Designing a minibinder against a phage glutaredoxin

The target is a glutaredoxin from an unclassified member of the Caudoviricetes.

Target sequence: MKGNIRIYGIENIATELAHALCDMAGVTPVKLLLNEHFKEETAIAIVDANYHETGYPIIFCGSKYLGGVDELRELLKNKC

Starting binder sequence: MPEIEFSPQEAKAFRRFLKALARFSPAFSERLSASGISSSDDIAAAFRALLFDEDAEEYDEETQELIETLFESIAELIERARRRSERRRSA

Every structure and binding outcome here is a computational prediction, and none has been measured.

What happens if we swap F to M at position 14 and S to F at position 73 of the binder? Predicted affinity decreases. Binder F14 rested against target M24, whereas the methionine finds no steady partner. The small serine only grazed the target, and the ring replacing it lies against target L17, A20 and M24. Meanwhile, binder L21 loses its hold on target I13, so the ring may be accommodated at a cost elsewhere. The starting design remains the current lead.

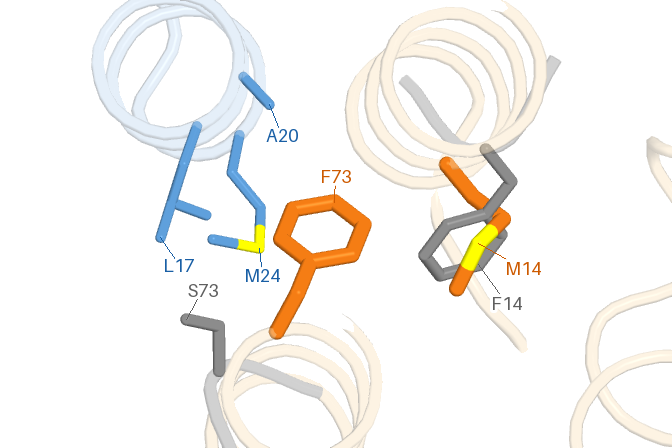
The swaps at binder positions 14 and 73 near target L17, A20 and M24, with the old binder laid onto the new pose, old side chains in gray, new ones in orange and target residues in blue. These views use one predicted model apiece and draw its polar contacts as dashes; the text follows the consensus of the predictions, so the two can differ.

How about E to Q at position 10, R to K at position 31 and E to A at position 72? This is a better predicted binder, and it becomes the current lead. Binder position 10 skims target M24 before and after, and position 31, on the second helix, makes no lasting contact. The alanine actually gives up a salt bridge to target R73, so the contacts do not explain the gain.

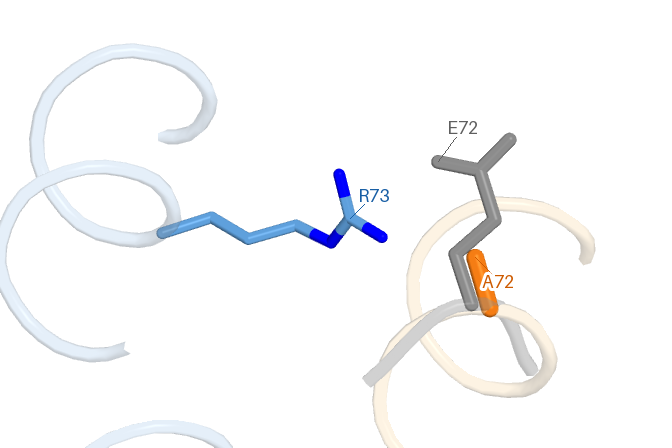
E to A at binder position 72, beside target R73.

What do L to V at position 21 and S to F at position 73 do? Predicted affinity decreases, and we keep the current lead. The shorter valine hardly reaches target I13. The phenylalanine trades serine's hydrogen bond to target R73 for packing against target L21, M24, R73 and L76. Binder T63 and L77 gain contacts, but binder K12 loses its packing on target D23, and binder R16 its packing on target E16 and A20. Those losses along the first helix may outweigh the gains.

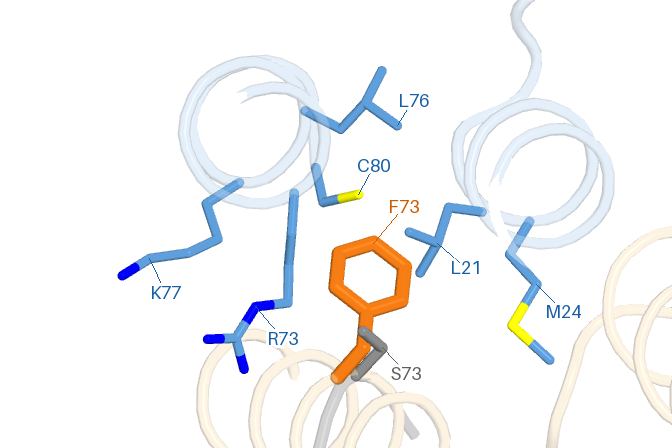
S to F at binder position 73, among target L21, M24, R73, L76, K77 and C80.

Suppose we swap R to K at position 16 and A to R at position 72: how does the binder fare? Predicted affinity decreases sharply, and no reliable complex emerges, so neither swap stays. Binder R16 lay across target E16, H19 and A20 and formed salt bridges with target E16 and D23. Lysine keeps the charge but lacks the broad guanidinium group that may help it span both acids. An arginine at position 72 could also be repelled by target R73.

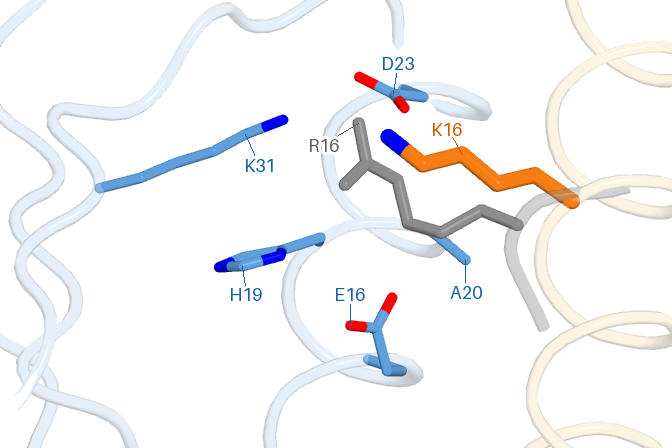
R to K at binder position 16, with target E16, H19, A20, D23 and K31.

What follows from K to L at position 12, R to Y at position 23 and L to Y at position 77? The variant is a much poorer predicted binder, with no trustworthy placement on the target, and we discard it. Binder K12 lay against target D23, binder R23 paired with target E11, and binder L77 covered target M24. Removing two positive charges from beside acids could hurt, as could a bulky tyrosine against the methionine.

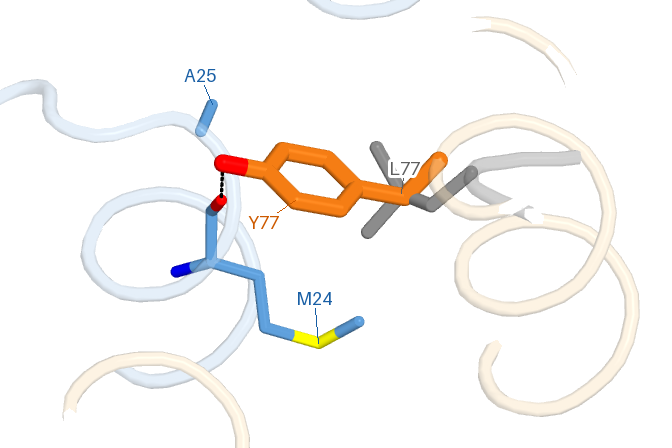
L to Y at binder position 77, near target M24 and A25.

Where do F to W at position 17, L to N at position 21 and F to R at position 24 take us? Predicted affinity decreases steeply, the binding pose becomes uncertain, and the current lead stands. All three original residues, on the binder's first helix, touched target I13, with F17 also reaching target L17 and F24 reaching target E11 and N12. Surrounding an isoleucine with a larger ring, an amide and a charge probably spoils a close hydrophobic fit.

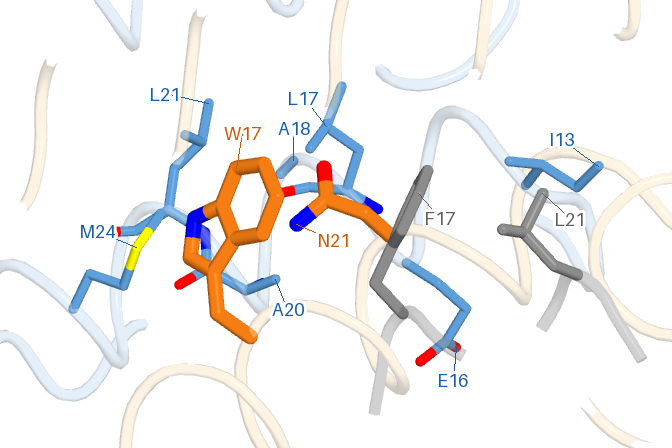
F to W at binder position 17 and L to N at position 21, laid onto the earlier pose near target I13, E16, L17 and A20.

And R to Y at position 23, with E to K at position 76 and R to Q at position 80? Here we get a far poorer predicted binder with no dependable pose, and nothing is carried forward. Binder R23 formed a salt bridge with target E11, binder E76 did so with target R73 and K77, and binder R80 leaned on target C80. Tyrosine cannot supply the first charge pair, and lysine puts a positive charge beside two others, a plausible source of repulsion.

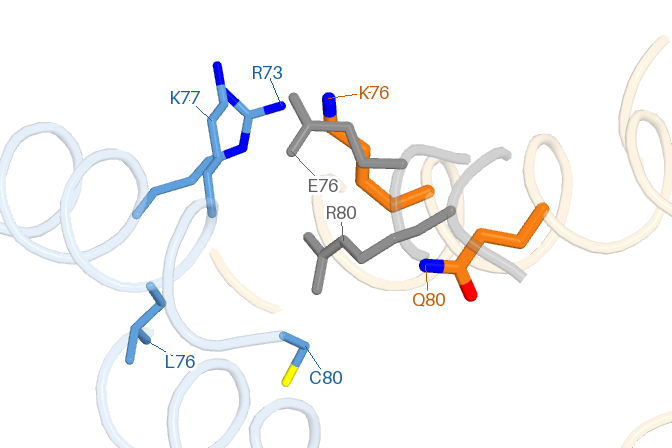
E to K at binder position 76 and R to Q at position 80, laid onto the earlier pose near target R73, L76, K77 and C80.

What comes of L to N at position 66 and L to F at position 70, both on the fourth helix? Predicted affinity increases, giving us a new current lead. Asparagine, though polar, keeps the leucine's contacts with target I13, A14 and L17. Phenylalanine retains target L17 and M24 and adds target A20, whose tiny side chain leaves room for a ring. Binder T63 also settles against target I13, and binder S73 against target M24. Fuller coverage of this hydrophobic face is a likely reason, though the round cannot separate the two swaps.

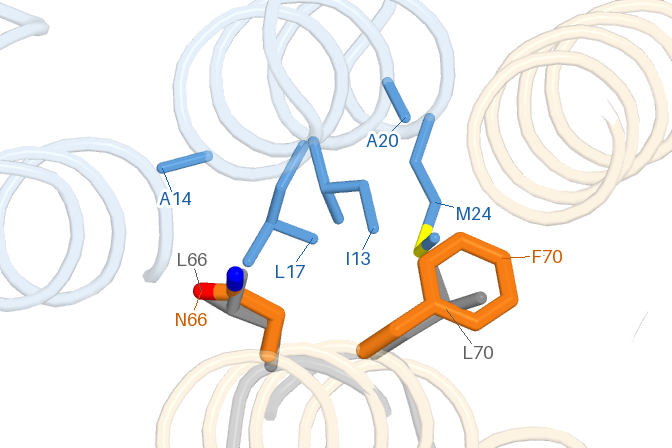
L to N at binder position 66 and L to F at position 70, against target I13, A14, L17, A20 and M24.

What would you expect from R to A at position 16, F to Y at position 17 and T to N at position 69? Predicted affinity decreases greatly, leaving no credible pose, and the current lead is unchanged. Alanine cannot reproduce the salt bridges from binder R16 to target E16 and D23. Binder F17 and T69 both sat against target L17, where more polar groups may also be unwelcome.

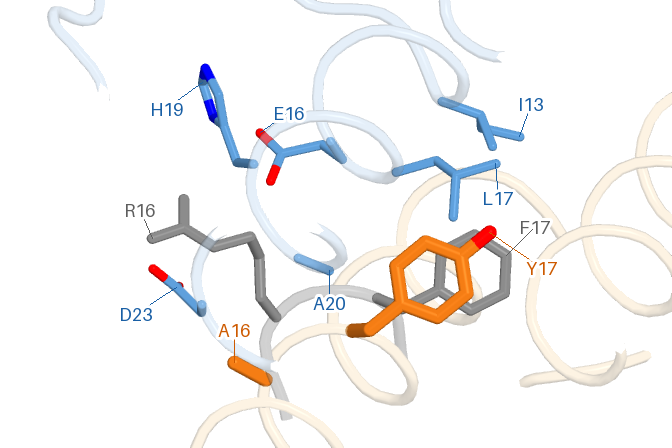
R to A at binder position 16 and F to Y at position 17, with target I13, E16, L17, H19, A20 and D23.

How do F to I at position 17, L to F at position 21 and T to N at position 63 compare? They make a much poorer predicted binder and are dropped. Binder position 17 still meets target L17, and position 21 still meets target I13, but the asparagine only brushes I13, where threonine packed. Binder T69 gains target R73, while binder S73 loses target M24. Such modest shifts hardly explain so large a fall, although side chains can touch the same partner and fit it less well.

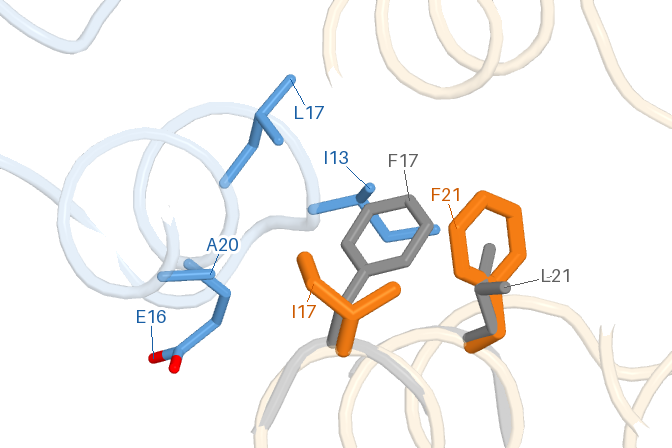
F to I at binder position 17 and L to F at position 21, near target I13, E16, L17 and A20.

What is the effect of A to W at position 13, R to Y at position 16 and F to I at position 24? Predicted affinity decreases heavily, the complex cannot be modelled with confidence, and we stay with the current lead. Binder A13 sat close against target A20 and M24, where tryptophan probably has too little room. Tyrosine removes the charge that paired with target E16 and D23, and isoleucine removes the ring that covered target E11, N12 and I13.

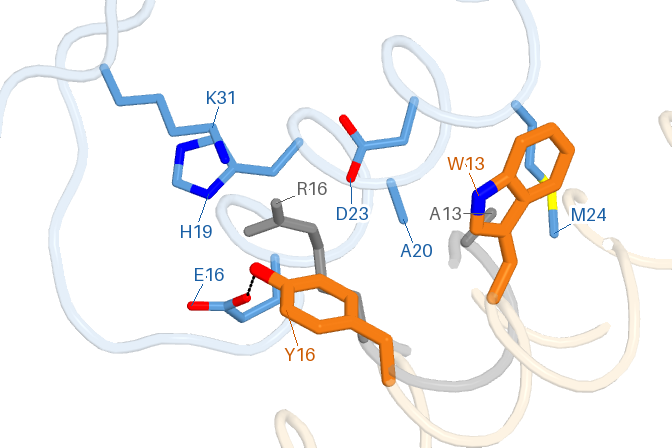
A to W at binder position 13 and R to Y at position 16, with target E16, H19, A20, D23, M24 and K31.

What about F to M at position 14, E to R at position 65 and S to F at position 73? The result is a better predicted binder, which takes over as the current lead. Binder positions 14 and 65 have no steady target contact before or after. Serine touched target M24 and hydrogen bonded to target R73, while the ring spreads over target L21, M24, R73, L76 and K77. Binder L77 gains target C80, and binder Q9 and R84 hydrogen bond to the backbone of target M24 and C80, respectively.

Notice that two of these swaps made up the unsuccessful first round. With binder F70 now covering target L17 and A20, the ring at position 73 may be better placed to extend the interface, although R65 and the other intervening swaps could matter too.

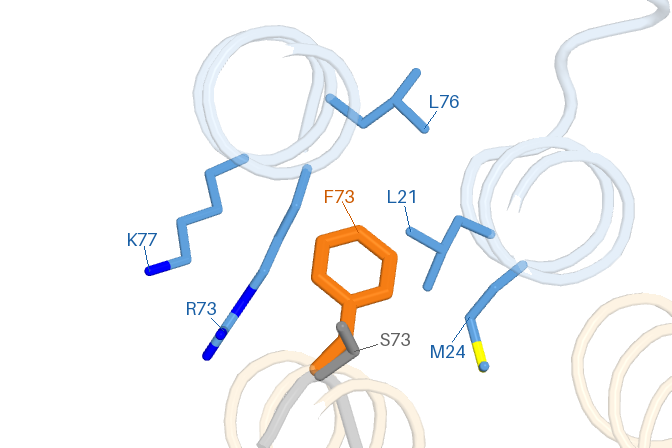
S to F at binder position 73, against target L21, M24, R73, L76 and K77.

How does the binder respond to A to I at position 13 and T to V at position 69? Predicted affinity decreases a great deal, so both are set aside. Position 13 still touches target A20, D23 and M24, and position 69 still touches target L17. Binder R80 gains contact with target C80, but binder Q9 loses its hydrogen bond and binder K12 loses both packing and a salt bridge with target D23. The larger isoleucine may wedge that end of the first helix away from the target.

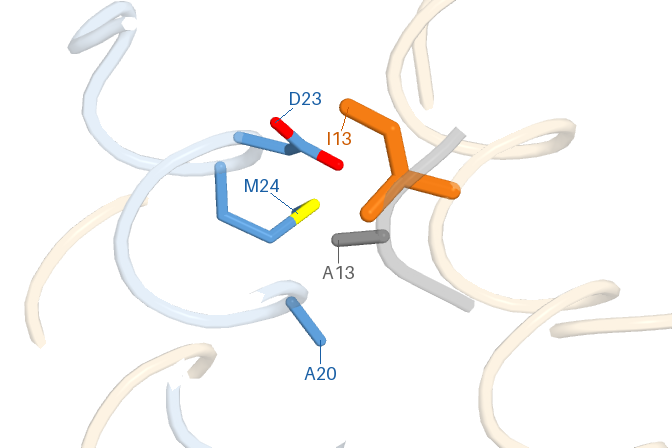
A to I at binder position 13, facing target A20, D23 and M24.

What do we get from Q to L at position 9 and L to V at position 77? Predicted affinity increases, and this becomes the current lead. Leucine gives up glutamine's hydrogen bond to the backbone of target M24, packing against that residue instead while keeping target G26. The smaller valine still reaches target M24 and C80. Binder F73 and R80 both gain contact with target C80, though binder A13 loses target D23. A snugger hydrophobic enclosure of the methionine may account for the improvement.

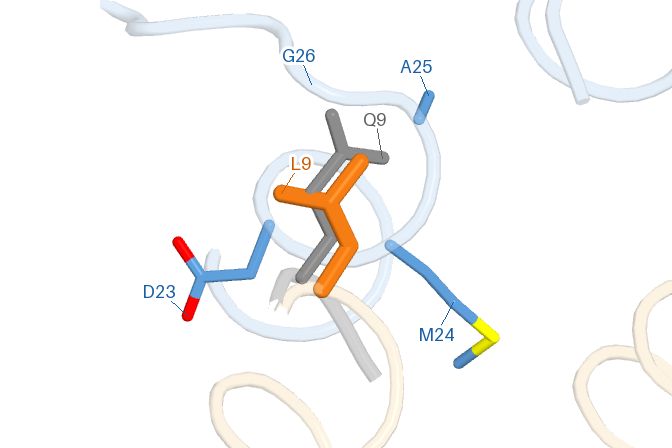
Q to L at binder position 9, near target D23, M24, A25 and G26.

What results from L to V at position 21 and R to A at position 88? Predicted affinity is essentially unchanged, and we retain the current lead. Valine again only grazes target I13, but binder F17 now reaches that residue and may compensate. Binder position 88 has no steady partner either way, and binder R80 exchanges its hydrogen bond to target C80 for packing on target K77.

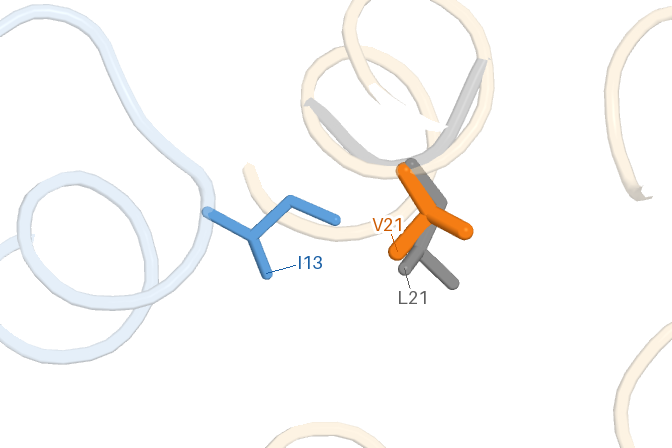
L to V at binder position 21, beside target I13.

What happens with F to I at position 24, A to G at position 34 and T to I at position 69? This is a far poorer predicted binder, and it is not kept. Binder position 24 holds target N12 and I13 but loses E11, while position 69 moves from target L17 to I13. Binder F17 gains contacts, but binder T63 loses target I13 and binder N66 loses target A14 and L17, suggesting a less favorable seating. Position 34 stays clear of the target, though glycine could weaken the second helix.

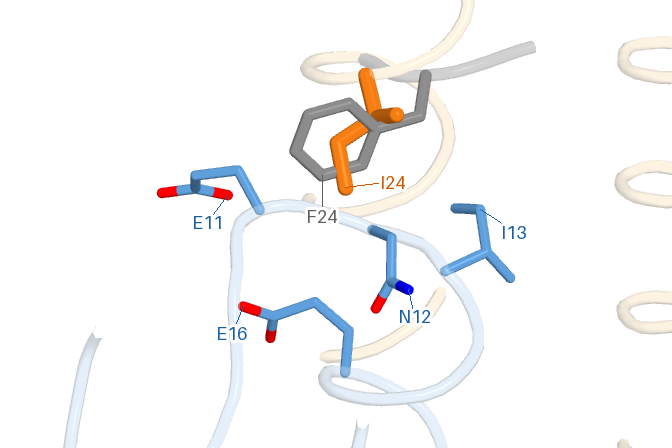
F to I at binder position 24, with target E11, N12, I13 and E16.

And how do L to M at position 9 and R to A at position 80 turn out? Predicted affinity decreases, so the current lead holds. Methionine keeps target G26 but loses the leucine's contact with target M24. Alanine cannot make the hydrogen bonds that binder R80 gave to the backbone of target K77 and C80. Either loss could explain the decline.

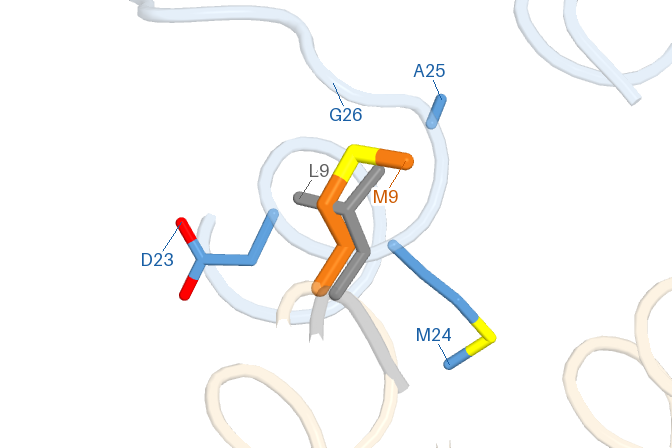
L to M at binder position 9, near target D23, M24, A25 and G26.

The best design overall is the one that gained L9 and V77. It carries the swaps from rounds two, eight, twelve and fourteen, has a confidently modelled interface, and is a far better predicted binder than the starting design.

Final binder sequence: MPEIEFSPLQAKAMRRFLKALARFSPAFSEKLSASGISSSDDIAAAFRALLFDEDAEEYDEETQRNIETFFAFIAEVIERARRRSERRRSA

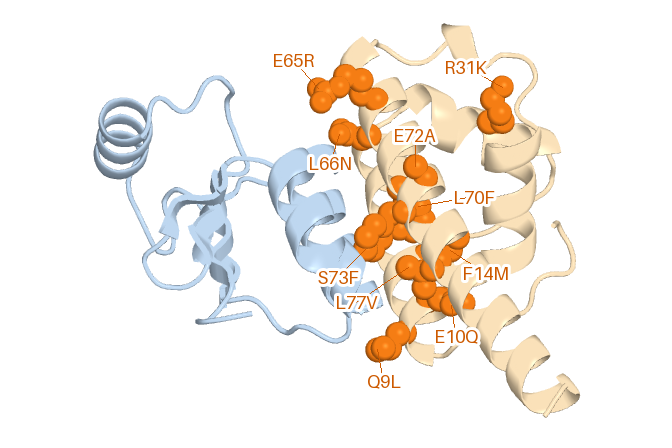
The final complex, with the target in pale blue, the binder in pale orange and side chains that differ from the start as orange spheres.

So what does this target want? Since swaps always came in groups, the lessons for single positions are inferences. The predictions favor broad hydrophobic coverage of target I13, L17, A20 and M24 by the binder's first and fourth helices. That means phenylalanines at binder positions 17, 24 and 70, with another at 73 in the setting of the later designs, and aliphatic L9 and V77 around target M24. Position 21 seems to accept leucine or valine, position 66 accepts asparagine, and position 13 appears to need something as small as alanine.

Around that core, the predictions favor binder K12 and R16 facing target D23, with R16 also pairing with target E16, binder R23 facing target E11, and binder R80 reaching the backbone at target K77 and C80. They favor keeping binder T63 and T69 against target I13 and L17. They argue against bulk at binder position 13, against replacing binder R16, F17 or F24, and against positive charges at binder positions 72 and 76, close to the target's own R73 and K77.